The target was a class 1 fructose-1,6-bisphosphatase from Chloroflexota, or possibly one domain of it. The site lay along a helix and its neighbouring helices and loops, mixing hydrophobic patches with charged side chains.

Target sequence: MISLDDYIIQNSDNSPENKAIFEIIFKISDGVIEISKLLYGPESKDLFGKHGGENIHGEQVEKLDLIATDVFLRNFVQSEYISAIGCEELDDIKQLQNSSTSTSYVIMMDPLDGSSNVDVSVSIGSIFGVWENSFDYSDFKSYKGSNQKMAMYAIYGPNTVLVIGYDSKVVSFILDSESKFVLLDQNIKLPKNSQYYSVNESNYRNWSNEVQKYIDNLRGDKSLTQRYVGSLVADFHRNLLKGGIHLNPMNINTRKSKLRLMYEANPLAYIINIVGGESFSKGMDTLELEPEGIHQTVSLIIGNANLAKNVE

Starting minibinder, 66 residues: MDEERYEEAMRLAREVAENSKSPFAVVGAKYSIELLERLESLLAKGNEDVREWIDEIKERLRRDLQ

The predicted pose of the binder on its target:
């Protein structure tokens, strides 16, 4: 049984990047352990309160989002390798260094993805993308998804699983009963055959004709099963392991999209690209979009290359 | 102003940790205390960008007391 610590020791090459990225991985993993304890511990009962017609669970979910944010920020501000953090819960990027000539990294994160599902016990996650610091935060083009050096996510489901895309490999760890991450899969590969497609079909009338036709073709494919959990990380993780695609197309009537480029789409696109999948947003390869801001939203079609099509 | 900013945020966090009836608010205040201590250290080293963070934490803590 190989721990995360042992895996890192076995795979360290002493380069400055490798050292920094592995420290960031540790900081993330420690935060995931803390959040997992909170989610599965007695405090989670606050999420299930009900009584004579009043329900306060929405306020507790909002508090949980902020707690998760602070857990990770607390860990990241301790690292000399982290120069800036962008986060769903923060309006602006938070800079930790005034100036630096040394190599450092920027983290974009969604600390608790899908948290609106916590009060119904649906799996949720955390998502991280990591870029080398460019020192010019006015030029978001430096933070294209293809420029990521590492991406990670955690899923808080029947087990807590950590998935790491780094150095052309995707590796997973499972949290054990002693709150230690142990190696689950040292080299994840997409299955040759896809089993699933996932999309919120209640939005069908809001899609373009091209997207509607694409979905109709998926419905007609007897080799596929529609499976939509409604938690991005959960739907993505299933499709990563079993084969398939996840779709969040643009609403053509409002011209709005829901997913965040920097801390949802880009990290997942980085991971799927390592394993030979594809990702499309706004009619482009997700990883090649030039970002316009840390909270920018995009559409997403992501998964196995034989199914994913650039139809927007 | 920096010392006052930090001391007020810490006072609010301790008040939430000691007096709130919400278990999540109590846990959140614990993490706020730890984050504030680390931000104060950065501020002492000249990282002026953390002032806004401390103010955001303080405002959140005020809402937890209301």
């Amino acid at each position: 049984m190989i721990s995360l610590d042992d895996y890192i020791i076995q795979n360290s090459d002493n380069s400055p990047e490798n050292k920094a990225i592995f420290e960031i991985i540790f900081k993330i993993s420690d935060g995931v352990i803390e959040i997992s304890k909170l989610l599965y511990g007695p405090e989670s009962k606050d999420l299930f309160g009900k009584h004579g017609g009043e329900n306060i669970h929405g306020e507790q979910v909002e508090k949980l989002d902020l707690i998760a944010t602070d857990v990770f920020l607390r860990n990241f501000v301790q690292s000399e390798y982290i120069s800036a953090i962008g986060c769903e819960e923060l309006d602006d990027i938070k800079q930790l260094q005034n100036s630096s000539t040394s190599t450092s990294y920027v983290i974009m994160m969604d600390p608790l993805d899908g948290s609106s599902n916590v009060d119904v016990s649906v799996s949720i996650g955390s998502i991280f993308g990591v870029w080398e610091n460019s020192f010019d935060y006015s030029d978001f083009k430096s933070y294209k998804g293809s420029n990521q050096k590492m991406a990670m996510y955690a899923i808080y489901g029947p087990n807590t699983v950590l998935v790491i895309g780094y150095d052309s490999k995707v590796v997973s760890f499972i949290l054990d009963s002693e709150s230690k991450f142990v190696l689950l899969d040292q080299n994840i590969k997409l299955p040759k055959n896809s089993q699933y497609y996932s999309v919120n079909e209640s939005n069908y009338r809001n899609w373009s004709n091209e997207v509607q036709k694409y979905i109709d073709n998926l419905r007609g494919d007897k080799s596929l099963t529609q499976r939509y959990v409604g938690s991005l990380v959960a739907d993505f993780h299933r499709n990563l392991l079993k084969g398939g695609i996840h779709l969040n197309p643009m609403n053509i009537n409002t011209r709005k999209s829901k997913l965040r480029l920097m801390y949802e789409a880009n990290p997942l696109a980085y991971i799927i690209n390592i394993v030979g999948g594809e990702s499309f947003s706004k009619g482009m390869d997700t990883l090649e979009l030039e970002p316009e801001g840390i909270h920018q939203t995009v559409s997403l079609i992501i998964g196995n290359a034989n199914l994913a099509k650039n139809v927007e | 102003m920096d010392e006052e900013r930090y001391e007020e945020a810490m006072r609010l966090a301790r008040e939430v940790a000691e007096n709130s009836k919400s278990p999540f608010a109590v846990v959140g205040a614990k993490y706020s205390i730890e984050l504030l201590e680390r931000l104060e250290s950065l501020l002492a080293k000249g990282n002026e960008d953390v002032r806004e963070w401390i103010d955001e934490i303080k405002e959140r803590l005020r809402r937890d007391l209301q």

The binder's second and third helices faced the target helix that carries Lys63, Ile67, Asp70, Arg74 and Val77. All structures and binding effects here were computed rather than measured. Every swap was in the binder, and each mutant was compared with the working design, the best one up to that point.

## Mutant 1: Gly28→Leu

The Gly28→Leu mutant showed far better predicted binding. Glycine, in the binder's second helix, had only grazed target Ile67, whereas leucine packed against target Leu66, Ile67 and Asp70. It probably filled an empty space over a hydrophobic patch, and it may also have steadied the helix. Nearby, binder Phe24 traded target Asp46 and Ile67 for Phe48 and Ile56. This became the working design.

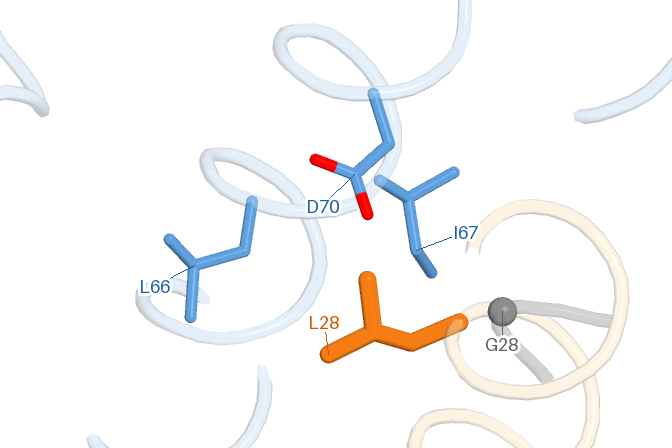
Gly28→Leu beside target Leu66, Ile67 and Asp70, with the old side chain gray, the new one orange and target residues blue. The close-ups each come from a single predicted structure, whose polar contacts are dashed; the text follows the consensus of the predictions, so the two can differ.

## Mutant 2: Arg60→His/Asp64→Tyr

For Arg60→His/Asp64→Tyr, the prediction was greatly weakened binding. These third-helix residues had made two salt bridges, Arg60 to target Asp70 and Asp64 to target Lys63. Histidine instead rested on target Leu66 and tyrosine on Lys63. Packing apparently could not replace charge pairing, though the two swaps' effects could not be separated. Neither was kept.

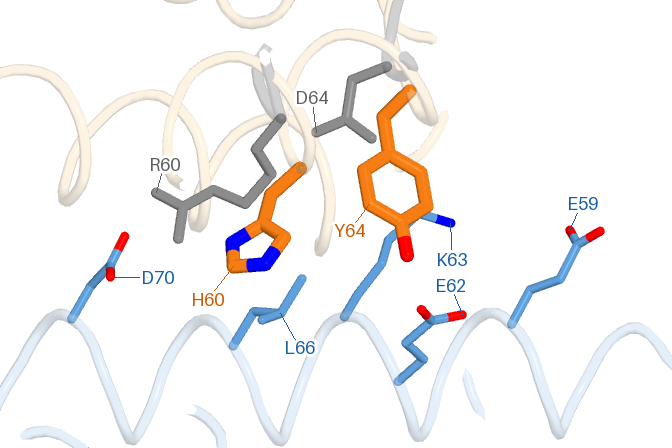
Arg60→His/Asp64→Tyr with target residues including Lys63, Leu66 and Asp70.

## Mutant 3: Val27→Phe

In the modelled complex, Val27→Phe reduced affinity sharply. Valine had sat against target Leu38 and Ile67. The mutant could not be placed reliably on the target, so there were no new contacts to read, but the ring may simply have been too large for that space. Valine stayed.

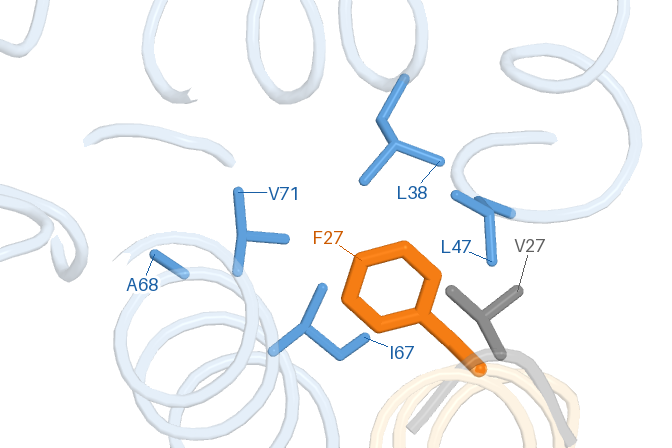
Val27→Phe laid onto the earlier design's pose, near target Leu38, Leu47 and Ile67.

## Mutant 4: Leu42→Gln/Asp49→Glu

With Leu42→Gln/Asp49→Glu in place, the binder was expected to bind better. Leu42, late in the second helix, had hardly reached target Val77; glutamine lay against target Leu96 and hydrogen-bonded to the backbone of Gln97. In the third helix, the longer glutamate turned a marginal contact with target Gln95 into packing. Binder Leu35 and Trp53 lost some contacts, but a closer hold on the target loop seemed to outweigh that. Both swaps were carried forward.

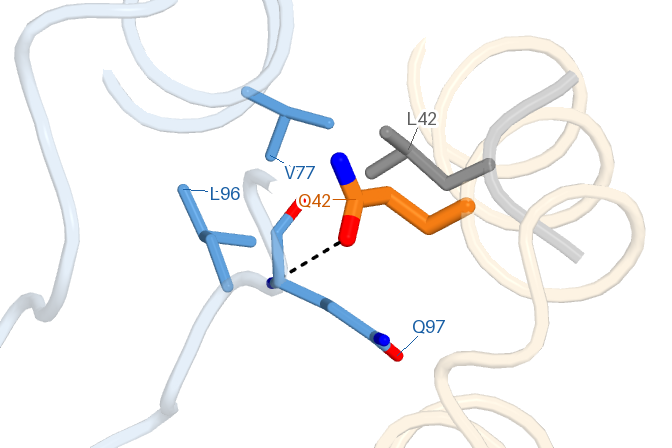
Leu42→Gln with target Val77, Leu96 and Gln97.

## Mutant 5: Gln42→Ser

The Gln42→Ser mutant showed far poorer computed binding. Serine gave up both the packing against target Leu96 and the backbone hydrogen bond, merely brushing Gln97. This single swap suggested that polarity was not enough without the length to reach the loop. Glutamine was retained.

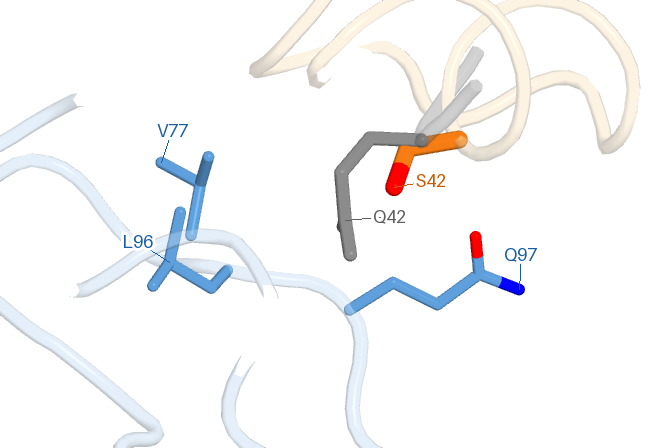
Gln42→Ser with target Val77, Leu96 and Gln97.

## Mutant 6: Ser32→Thr/Arg38→Ala

The prediction for Ser32→Thr/Arg38→Ala was improved binding. Both positions lay in the second helix. Threonine preserved serine's hydrogen bond to target Asp70. Arg38 had touched target Val77 and Gln78 and hydrogen-bonded to the backbone of Arg74; alanine kept only Val77, while binder Leu35 gained packing against target Arg74. The contacts did not clearly explain the gain. Removing a positive charge near Arg74 may have helped, as may threonine's extra methyl. Both swaps joined the working design.

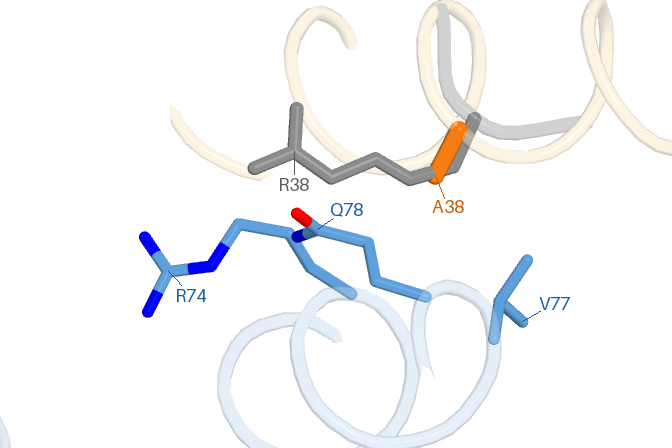
Arg38→Ala with target Arg74, Val77 and Gln78.

## Mutant 7: Glu34→Ala/Gln42→Met

Glu34→Ala/Gln42→Met lowered the complex's predicted affinity. Alanine, midway along the second helix, still touched target Arg74 but could not make glutamate's salt bridge to it. Methionine packed against target Val77 and Leu96 but lacked glutamine's hydrogen bond to the Gln97 backbone. Either lost polar interaction could have accounted for the decline, and the pair was dropped.

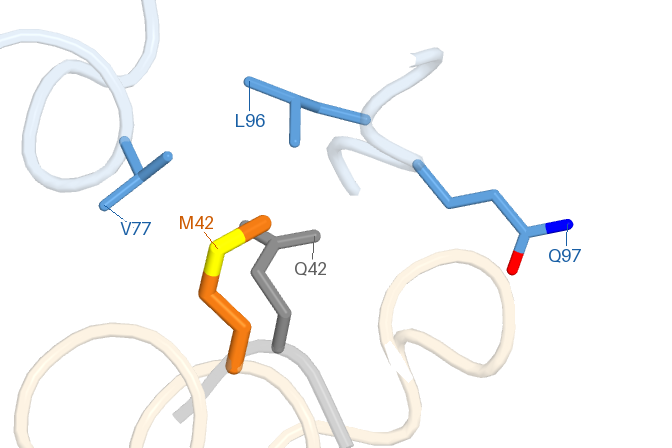
Gln42→Met with target Val77, Leu96 and Gln97.

## Mutant 8: Glu34→Tyr/Glu56→Gln

Carrying Glu34→Tyr/Glu56→Gln, the binder was expected to bind worse. Tyrosine lay against target Arg74 without pairing its charge, and in the third helix glutamine turned a salt bridge with target Lys94 into a hydrogen bond. Neutral partners seemed poorer matches for one or both basic residues. The glutamates stayed.

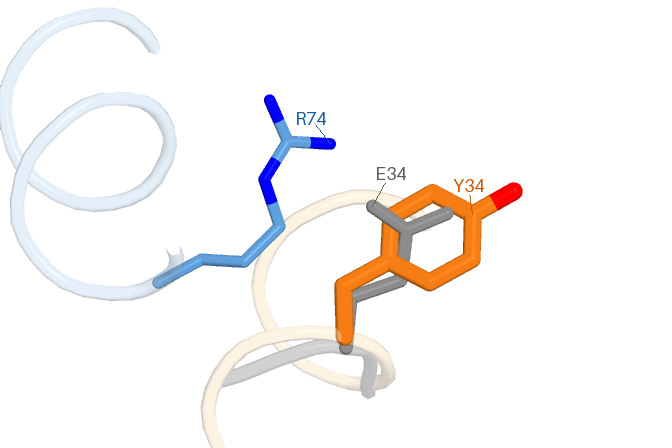
Glu34→Tyr beside target Arg74.

## Mutant 9: Trp53→Met

The Trp53→Met mutant showed essentially unchanged predicted binding. The third-helix tryptophan had covered target Leu73, Val77 and Lys94, while methionine reached only Lys94. New contacts elsewhere, including a salt bridge from binder Glu52 to target Lys94, may have compensated, or the ring may have contributed less than its size suggested. The working design kept tryptophan.

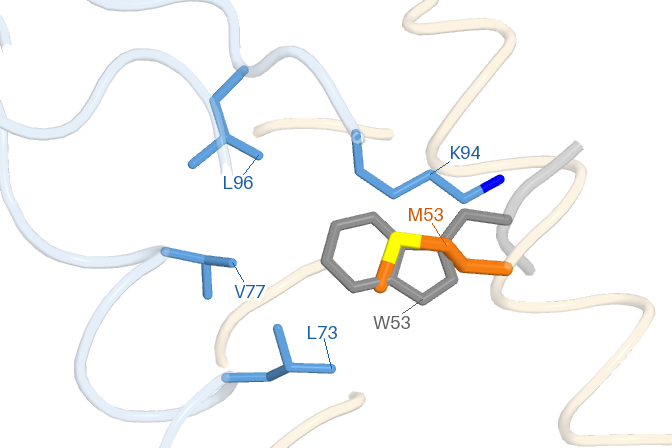
Trp53→Met with target Leu73, Val77, Lys94 and Leu96.

## Mutant 10: Gln42→Asn/Lys45→Ala

For Gln42→Asn/Lys45→Ala, computed binding weakened. Asparagine held the hydrogen bond to the backbone of target Gln97 but, being a methylene shorter, lost target Leu96. At the end of the second helix, alanine removed Lys45's salt bridge to target Glu80 and only skimmed Gln97. Either loss might have mattered, and neither swap was kept.

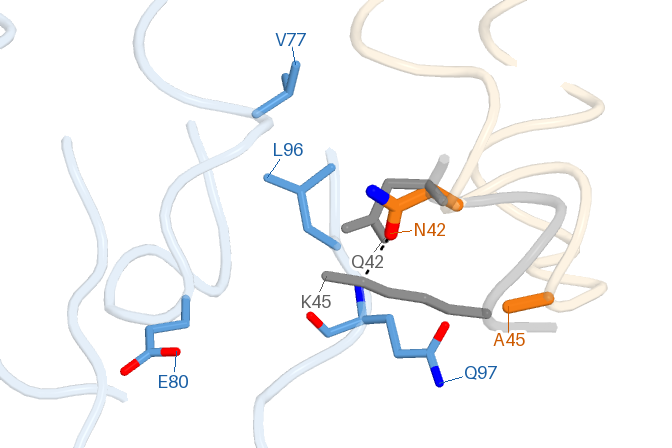
Gln42→Asn/Lys45→Ala with target Val77, Glu80, Leu96 and Gln97.

## Mutant 11: Leu28→Tyr/Glu34→Leu

Leu28→Tyr/Glu34→Leu cut the modelled affinity severely. Leu28 had packed against target Leu66 and Ile67, and Glu34 had paired with target Arg74. No trustworthy arrangement of the mutant complex emerged, leaving only inference: tyrosine may have crowded the hydrophobic patch, and leucine could not supply the salt bridge. The working design stood.

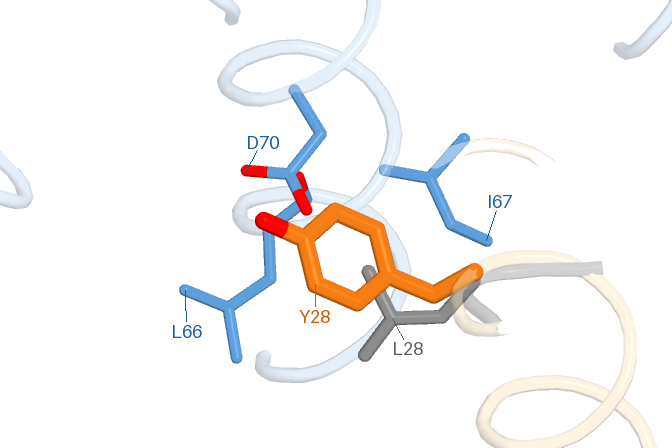
Leu28→Tyr laid onto the earlier design's pose, near target Leu66, Ile67 and Asp70.

## Mutant 12: Val27→Ala/Glu56→Tyr

With Val27→Ala/Glu56→Tyr in place, the binder was predicted to bind worse. Valine by now touched target Leu47 and Ile67, and alanine kept only Ile67. Tyrosine exchanged the salt bridge with target Lys94 for packing against target Leu90 and a hydrogen bond to the Glu89 backbone. The new contacts apparently did not repay the combined losses, and both swaps were set aside.

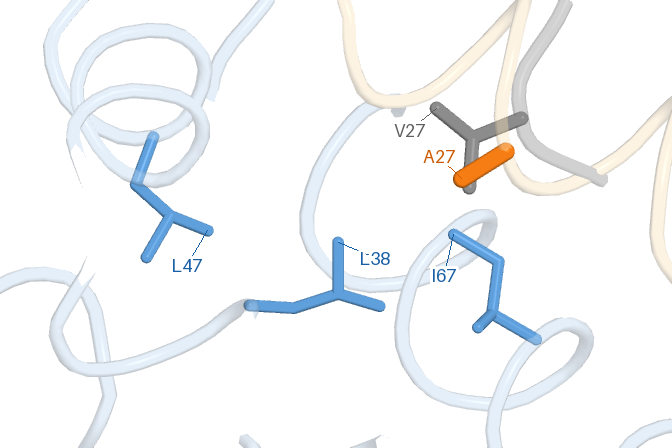
Val27→Ala with target Leu38, Leu47 and Ile67.

## Mutant 13: Leu28→Glu/Lys45→Ser

The Leu28→Glu/Lys45→Ser mutant showed much poorer predicted binding. Glutamate still met target Leu66 and Ile67 and even formed a salt bridge with Lys63, but it put a negative charge on a hydrophobic patch close to target Asp70, which was probably costly. Serine also forfeited the bridge to target Glu80. Neither swap went forward.

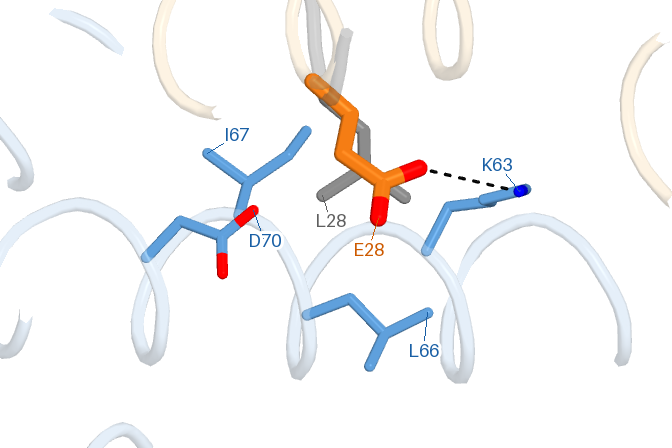
Leu28→Glu with target Lys63, Leu66, Ile67 and Asp70.

## Mutant 14: Leu28→Ile/Lys45→Thr

The prediction for Leu28→Ile/Lys45→Thr was greatly weakened binding. Isoleucine touched target Leu66 and Ile67 as leucine had, and threonine replaced the bridge to target Glu80 with a hydrogen bond to Gln97. Elsewhere, binder Phe24 lost target Phe48 and Ile56, and binder Ala25 lost target Lys63. Isoleucine's branch near the backbone may have shifted that end of the helix, but its effect could not be separated from losing Lys45. The pair was discarded.

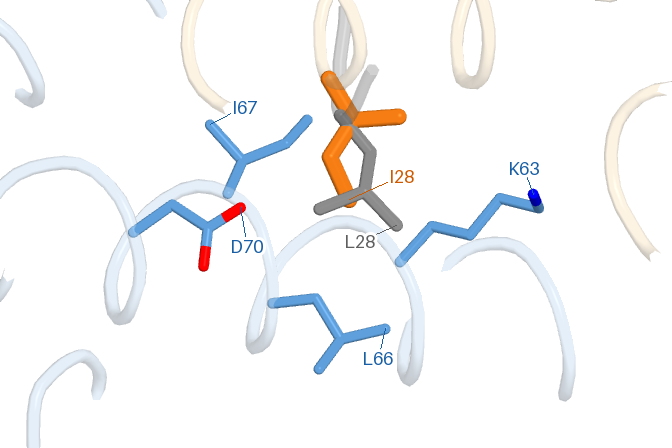
Leu28→Ile with target Lys63, Leu66, Ile67 and Asp70.

## What the target favored

The best design was mutant 6, carrying Gly28→Leu/Ser32→Thr/Arg38→Ala/Leu42→Gln/Asp49→Glu. Its predicted binding was far better than the starting design's, and its interface was modelled with confidence.

Final sequence: MDEERYEEAMRLAREVAENSKSPFAVVLAKYTIELLEALESQLAKGNEEVREWIDEIKERLRRDLQ

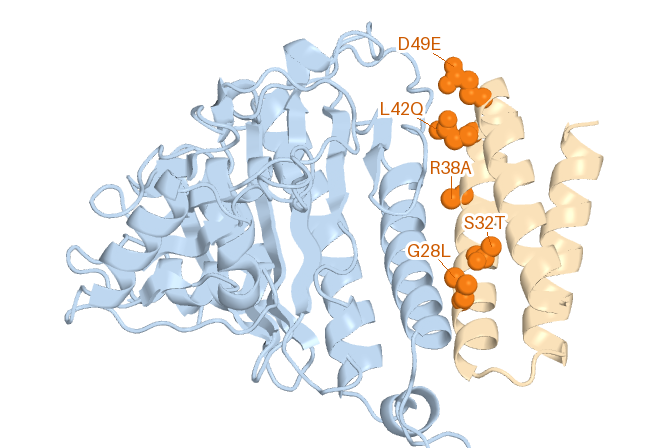
The whole final complex, with the target pale blue, the binder pale orange and side chains that differ from the start as orange spheres.

The predictions most clearly favored two binder residues, each tested by a single swap: leucine at 28, against target Leu66 and Ile67, and glutamine at 42, long enough to touch target Leu96 while hydrogen-bonding to the Gln97 backbone. A modest hydrophobic side chain, valine, suited position 27. Binder Phe24, Tyr31 and Leu35 supplied further packing but were never swapped, and position 53 tolerated methionine. Binder Thr32, Ala38 and Glu49 were favored only as members of pairs.

Around this core, the predictions favored complementary charges: binder Glu34, Lys45, Glu56, Arg60 and Asp64 opposite target Arg74, Glu80, Lys94, Asp70 and Lys63, respectively. Every mutant that replaced one of these fared worse, though always with a second swap present. The predictions argued against phenylalanine at 27, glycine at 28 and serine at 42. On the less direct evidence of paired swaps, they also disfavored alanine at 27, aromatic, acidic or β-branched residues at 28, and asparagine or methionine at 42.